The target is SsrA-binding protein from Bordetella bronchiseptica.

Target sequence: MSIIDNRKATHDYFIEDRYEAGMVLEGWEVKAIRDGRVQLKESYVIVRDGEIYLLGMHVSPLPTASTHIRPDATRTRKLLLKAEEIRKLIGKVEQRGYTLVPLNLHYKNGRIKLDFALGRGKKLYDKRDTAREKDWQREKERVLKHDTRVNQRDS

Starting binder: DEEEEEREYREEKRRLKRLDRAEREIREHFADSPNAERYLEQIEYDRENIRRFIRRYEEEREEEEEQ

Structure prediction before any mutation:
């Protein structure tokens, strides 16, 4: 059962291998995620010291969260994978052009799981939010290309 | 249409803040990660595109006000 999708992932990347990971979550985070108070955009799956982490996921505390909790909405969260999967991923991310892309959060047997994928980034930023920017940039480049032949590109 | 463009404008400004926080976390705690440099490059590319979008939106609004 899906919680949230990172729909821009397939817009920005050619998706290859997919992985499913558990996450080390605090109790208030679980409650907040179950209520849909989570943002997966601009998060990154990053490797350090033989471990794998999700950096940048935003979880907003419930209004009823205890005042003695000091929630860090964007704390880096450790991902739980088998050691052999981690070694495989480390080998892959060292190859040029590959990155790890968060895809979605979902439930499996009542537990919150992250799907992420090995992907190849498109050189040009091609997310939906910048589709207008991309079209506008092409128009500007056409106009500026004509203008830059006379070297008039200050500011 | 204009309301949707304004929502995208506000979201793009929020994206800049998220990118700034992500960059800081990577540089402070993941500088030696094998995929850190790739993400820093991606963040800078995204930031440049967002800034161009924001600049275009604001310039169009200024032109409309002056006419």
């Amino acid at each position: 059962m899906s919680i949230i999708d990172n729909r821009k992932a397939t817009h920005d990347y050619f998706i290859e291998d997919r992985y499913e990971a558990g996450m080390v979550l605090e109790g208030w985070e679980v409650k907040a995620i179950r209520d849909g108070r989570v943002q997966l955009k601009e998060s990154y799956v990053i490797v350090r010291d033989g471990e794998i982490y999700l950096l940048g996921m935003h979880v907003s505390p419930l209004p009823t969260a205890s005042t003695h909790i000091r929630p860090d909405a964007t704390r880096t969260r450790k991902l739980l994978l088998k050691a052999e999967e981690i070694r495989k991923l480390i080998g892959k991310v060292e190859q040029r052009g590959y990155t790890l892309v968060p895809l979605n959060l979902h439930y499996k047997n009542g537990r919150i799981k992250l799907d992420f994928a090995l992907g190849r980034g498109k050189k040009l930023y091609d997310k939906r939010d910048t589709a207008r920017e991309k079209d506008w940039q092409r128009e500007k480049e056409r106009v500026l290309k004509h203008d830059t032949r006379v070297n008039q590109r200050d500011s | 249409d204009e309301e949707e463009e304004e929502r995208e404008y506000r979201e793009e400004k929020r994206r800049l803040k998220r990118l700034d926080r992500a960059e800081r976390e990577i540089r402070e705690h993941f500088a030696d990660s094998p995929n850190a440099e790739r993400y820093l490059e991606q963040i800078e590319y995204d930031r440049e595109n967002i800034r161009r979008f924001i600049r275009r939106y604001e310039e169009e609004r200024e032109e409309e006000e002056e006419q």

All structures and binding outcomes described here are computed predictions, not measurements.

Round 1. What does N49->Q, in the binder's second helix, do?

Result: Predicted binding is about the same, so the starting design remains the current lead. N49 only grazes target E133, and the longer glutamine finds no lasting partner. The pose shifts, costing binder R38 its hydrogen bonds to the backbone of target V93 and Q95, apparently with little net effect.

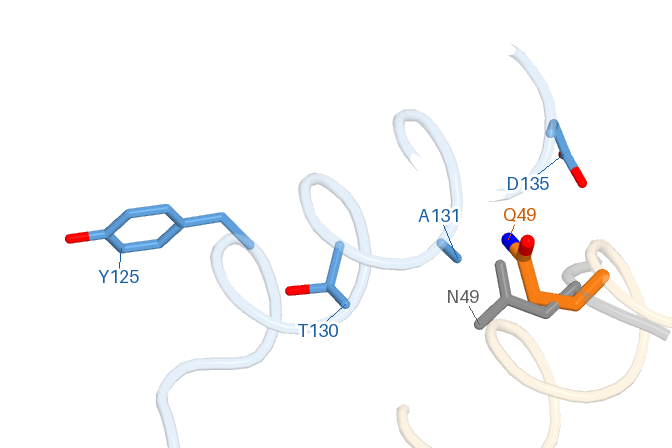
N49->Q is shown near target Y125, T130, A131 and D135, with the old side chain gray, the new one orange and target residues blue. In every panel, a dashed line is a polar contact in that particular model; the text follows the consensus of the predictions, so the two can differ.

Round 2. How does E4->I, early in the first helix, fare?

Result: There is no clear predicted gain or loss, and the current lead stays. The pose shifts, but neither the charged nor the hydrophobic side chain keeps hold of the target.

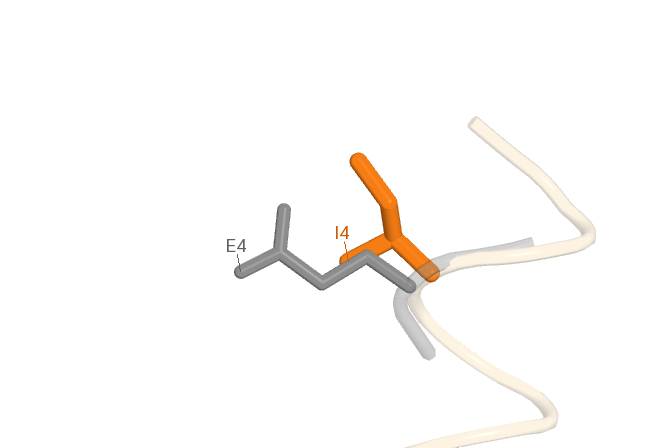
E4->I is shown with the old binder laid onto the new pose and no target residue near enough to draw.

Round 3. What follows from Y39->H in the second helix?

Result: Predicted binding is stronger, and this variant becomes the current lead. Tyrosine rests against target strand residues Y44, V45 and I46, hydrogen bonding to T99 and the backbone of V45 and L100. Histidine keeps the bonds to V45 and T99, gives up the one to L100, and nestles against Y44, I46 and T99. The pose shifts, bringing binder Q42 against target Y13. The smaller ring may fit better while still serving the polar groups here.

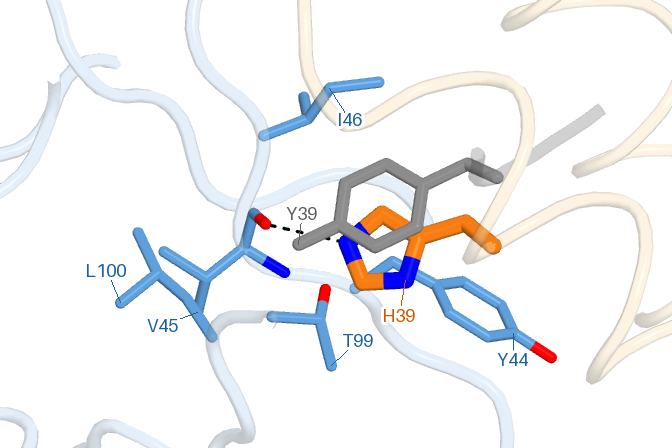
Y39->H is shown among target Y44, V45, I46, T99 and L100.

Round 4. What happens with N35->L, in the loop between the binder's helices?

Result: The variant is level by the score and is set aside. Asparagine hydrogen bonds to the backbone of target V45 and V47. Leucine loses those bonds but lies against target I46, V93, T99 and L100, while binder H39 loses touch with T99. New hydrophobic contact may offset the lost polar bonds.

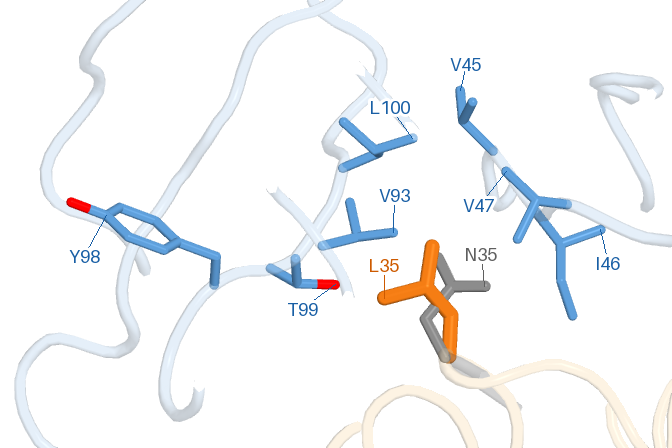
N35->L is shown with target V45, I46, V47, V93, T99 and L100.

Round 5. What does the charge reversal E11->K do in the first helix?

Result: Predicted binding hardly changes, and the current lead is kept. E11 merely brushes target Q39 and lysine has no stable contact, which suggests that charge matters little here.

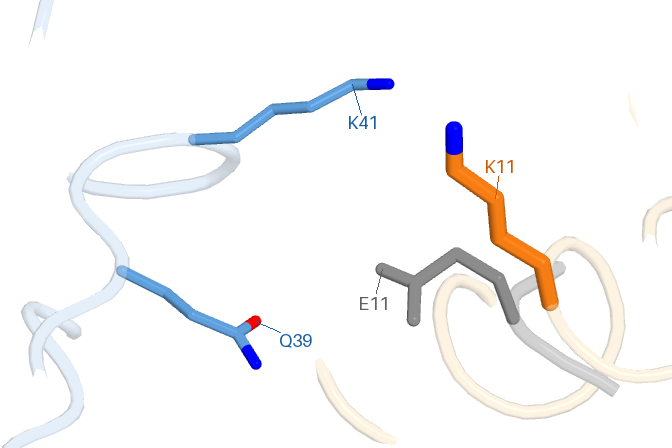
E11->K is shown near target Q39 and K41.

Round 6. How does Y45->L, in the second helix, compare?

Result: It is an equally good predicted binder, and the current lead stands. Leucine leans on target L124 as tyrosine does, so this contact seems not to need a ring. Binder Q42 loses its hydrogen bond to target Y13 without evident cost.

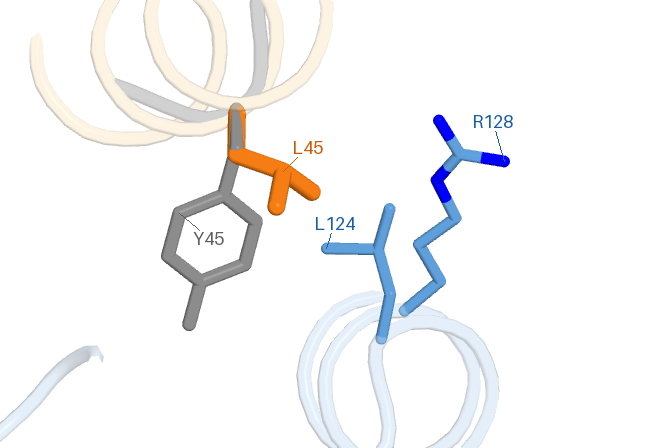
Y45->L is shown with target L124 and R128, the old binder laid onto the new pose.

Round 7. What comes of combining L19->Y and H29->E in the first helix with I43->F in the second?

Result: The predicted loss is large, and none is kept. In the current lead, L19 touches target E42, H29 makes a backbone hydrogen bond to target R48, and I43 sits against target Y44. The variant cannot be placed reliably, so its contacts are unknown. The new aromatic rings may crowd the interface, but no single substitution can be blamed.

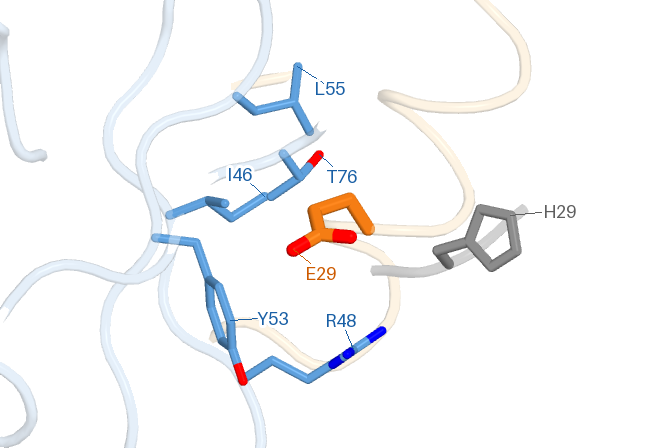
H29->E is shown near target I46, R48, Y53, L55 and T76, the variant laid onto the earlier pose.

Round 8. What is the effect of I43->L in the second helix?

Result: It is expected neither to help nor to hurt, so I43 stays. Leucine, equal in size and also hydrophobic, preserves the contact with target Y44. Elsewhere, binder Q42 loses its bond to target Y13 and binder Y45 leaves target L124.

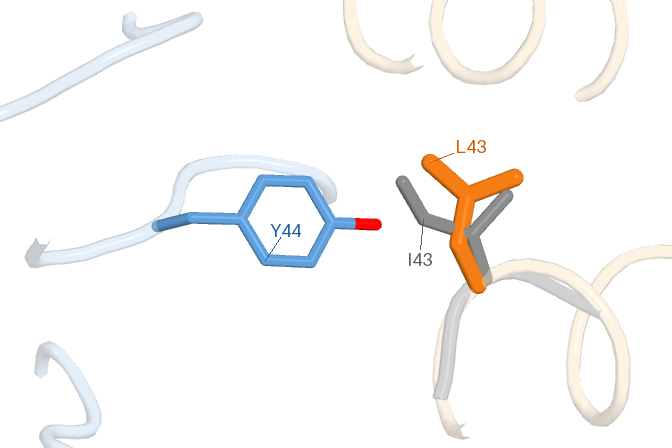
I43->L is shown beside target Y44, the old binder laid onto the new pose.

Round 9. What does Y45->R do in the same helix?

Result: Predicted binding is similar, and the current lead is unchanged. Tyrosine rests on target L124, whereas arginine only skims K123 and L124. Hydrophobic contact at this spot therefore looks dispensable.

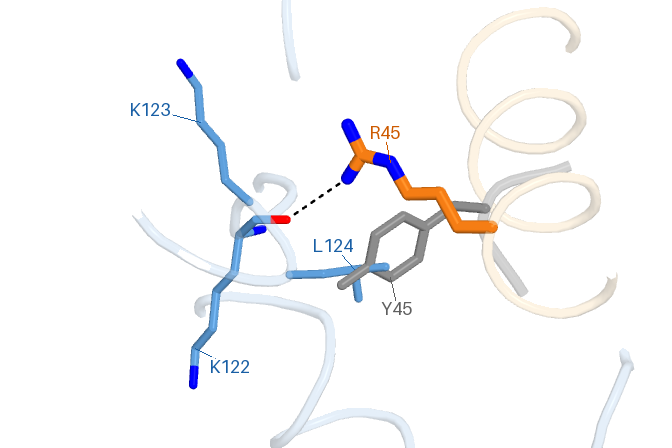
Y45->R is shown near target K122, K123 and L124.

Round 10. How does the design respond to P34->A in its loop?

Result: The two are comparable by the score, and proline stays. P34 lies against target V47, while alanine scarcely reaches V47, V93 and E94. Neither proline's contact nor its rigidity appears essential.

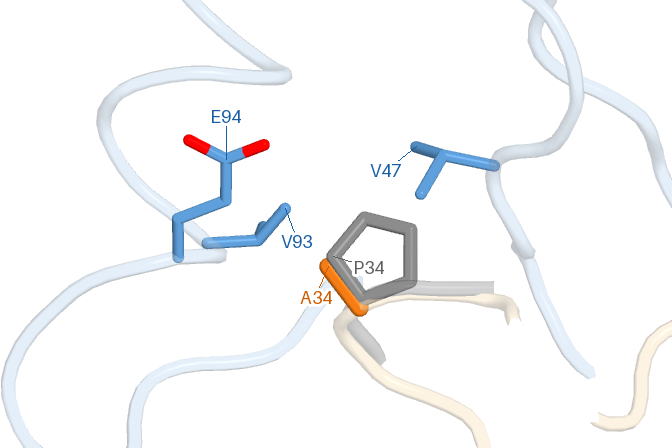
P34->A is shown with target V47, V93 and E94.

Round 11. What about S33->N, next door in the loop?

Result: Predicted binding is much weaker, so serine is retained. S33 tucks against target I46 and hydrogen bonds to the backbone of V47. Asparagine keeps a bond to that backbone but loses the I46 contact, and binder P34 comes away from V47. The larger side chain probably keeps the loop from seating closely.

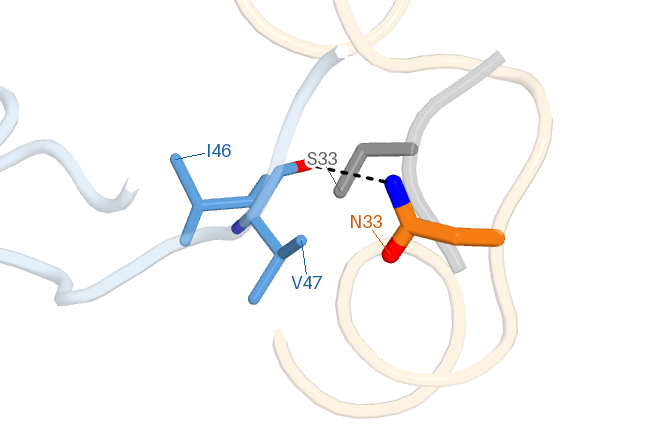
S33->N is shown beside target I46 and V47.

Round 12. What happens with F30->N, at the start of the loop?

Result: This is a far poorer predicted binder and is dropped. F30 lies among target I46, R48, Y53, L55 and T76, whose side chains offer a broad, largely nonpolar surface. With asparagine, no dependable pose emerges. A small polar amide likely cannot cover that patch.

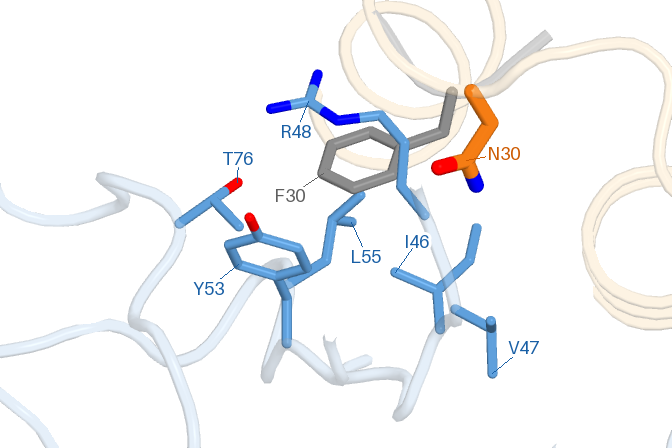
F30->N is shown with target I46, R48, Y53, L55 and T76, the variant laid onto the earlier pose.

Round 13. How does F30->L fare at the same position?

Result: It too is expected to hurt greatly, and F30 remains. Again the binder has no reliable placement. Hydrophobicity alone seems insufficient: the patch around target I46, Y53 and L55 may need the size and flat face of the ring.

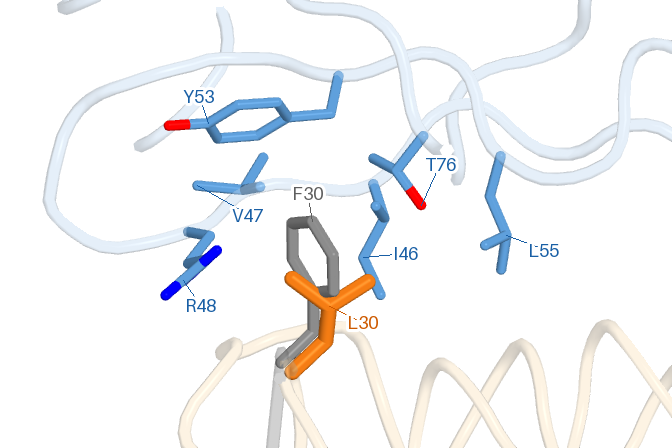
F30->L is shown with target I46, R48, Y53, L55 and T76.

Round 14. What does S33->V do in the loop?

Result: The variant is far inferior by the score and is discarded. Valine touches target I46 and R48 but lacks serine's bond to the V47 backbone. Binder N35 also loses its bond to V47, and binder I26 and P34 part from target I46 and V47, respectively. Together with round 11, this suggests that the position needs both small size and a hydrogen bonding group.

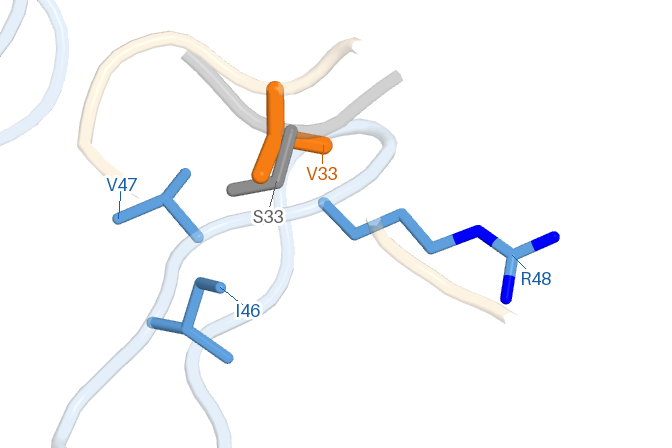
S33->V is shown beside target I46, V47 and R48.

Round 15. What is the outcome of R18->Q in the first helix?

Result: Predicted binding holds about steady, and the current lead stays. The salt bridge to target E42 gives way to a hydrogen bond with target Q39. Either the bridge contributes little or the new bond makes up for it.

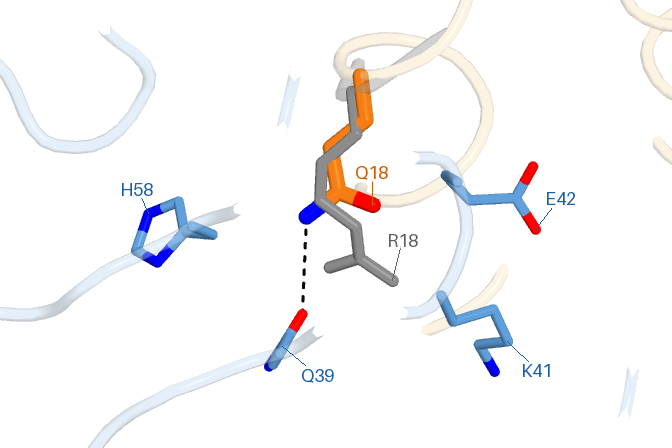
R18->Q is shown with target Q39, K41, E42 and H58.

Round 16. How does the neighbouring substitution L19->T compare?

Result: No predicted gain or loss stands out, so L19 is kept. Leucine rests against target E42, which the shorter threonine hardly reaches. This contact with a charged loop residue seems to add little.

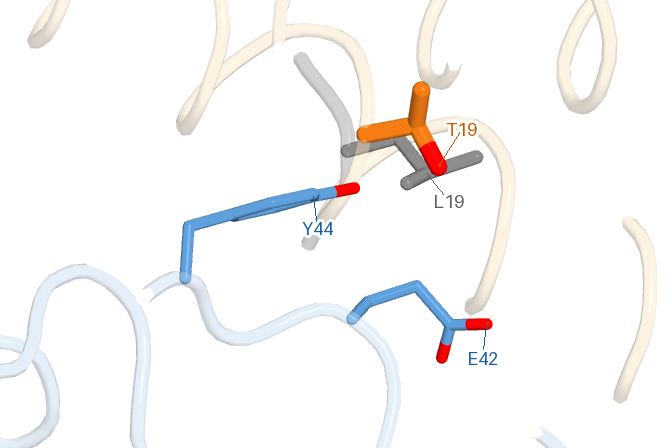
L19->T is shown near target E42 and Y44.

Round 17. What follows from I43->Y in the second helix?

Result: Predicted binding is far weaker, and the current lead stands. Isoleucine fits against target Y44, but the tyrosine variant yields no trustworthy pose. Since leucine is tolerated, the space may suit an aliphatic side chain and be too tight for a ring. Round 7, which includes phenylalanine here, agrees without proving it.

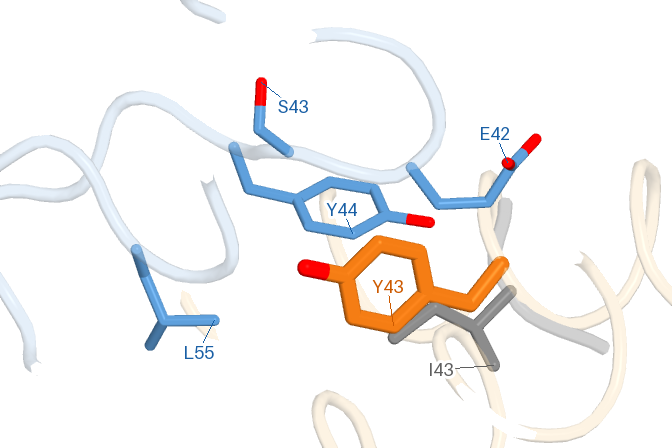
I43->Y is shown with target E42, S43, Y44 and L55, the variant laid onto the earlier pose.

Round 18. What comes of combining R18->H in the first helix with Y45->E and E60->I in the second?

Result: The combination is a better predicted binder, and all three join H39 in the current lead. The pose shifts. At position 18, a salt bridge to target E42 is replaced by hydrogen bonds to the backbone of E42 and G56, with histidine lying against G56. E45 trades contact with target L124 for a salt bridge to K127. I60 meets target R142, perhaps along its nonpolar stem, where glutamate has no lasting contact. Any of these could contribute, but none is tested alone.

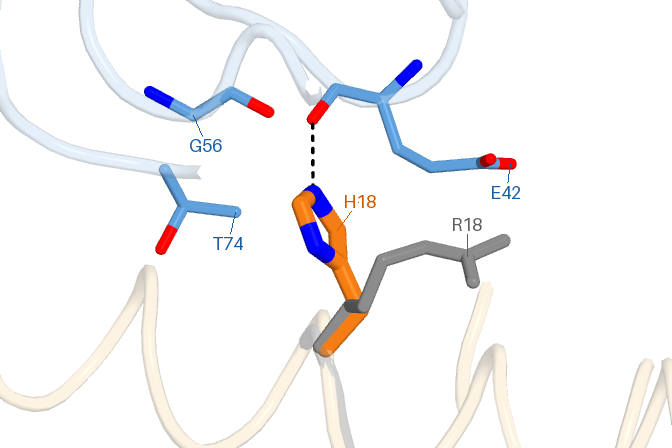
R18->H is shown with target E42, G56 and T74, the old binder laid onto the new pose.

Round 19. What does Q42->D do in the binder's second helix?

Result: It brings a predicted loss, so glutamine stays. Q42 hydrogen bonds to target D12 and lies against D12 and Y13. Aspartate instead bonds to Y13 and forms a salt bridge with target K127, while binder N35 and R38 lose their packing against target T99 and Y13, respectively. The new bridge seems not to repay the lost packing, and a negative charge near target D12 may also be unfavorable.

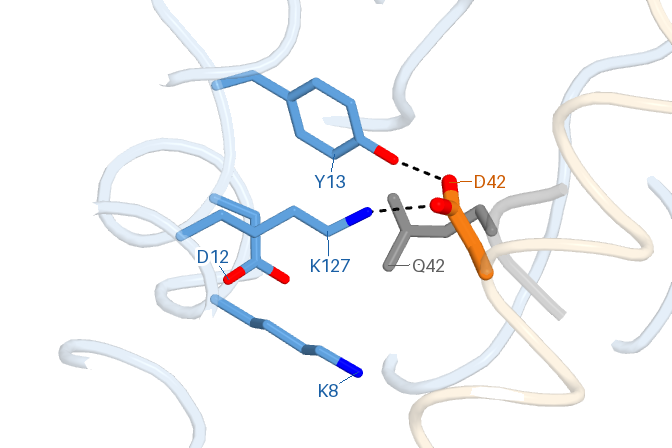
Q42->D is shown with target K8, D12, Y13 and K127.

The best design overall comes from round 18. It carries R18->H, Y39->H, Y45->E and E60->I, and its predicted binding is stronger than that of the starting design.

Final binder: DEEEEEREYREEKRRLKHLDRAEREIREHFADSPNAERHLEQIEEDRENIRRFIRRYEEIREEEEEQ

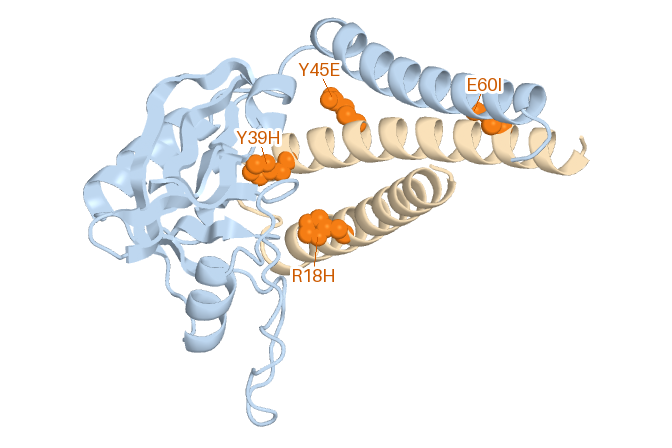
The final complex is shown with the target pale blue, the binder pale orange and the side chains that differ from the start as orange spheres.

The predictions favor a binder that fits closely along the target strand from Y44 to R48. They call for an aromatic F30 over target I46, R48, Y53, L55 and T76, a small S33 that hydrogen bonds to the target V47 backbone, and isoleucine or leucine at binder position 43 against target Y44. At binder position 39 they prefer histidine to tyrosine for meeting target V45 and T99, and at position 42 glutamine to aspartate beside target D12 and Y13.

Around this core, they favor binder H18, E45 and I60 as a set, supplying backbone hydrogen bonds, a salt bridge to target K127 and contact with target R142. Binder positions 4, 11, 19, 34, 35 and 49 tolerate the single substitutions tried. The predictions argue against removing the ring at 30, enlarging 33, placing an aromatic ring at 43, or giving up the packing at 42 for a salt bridge.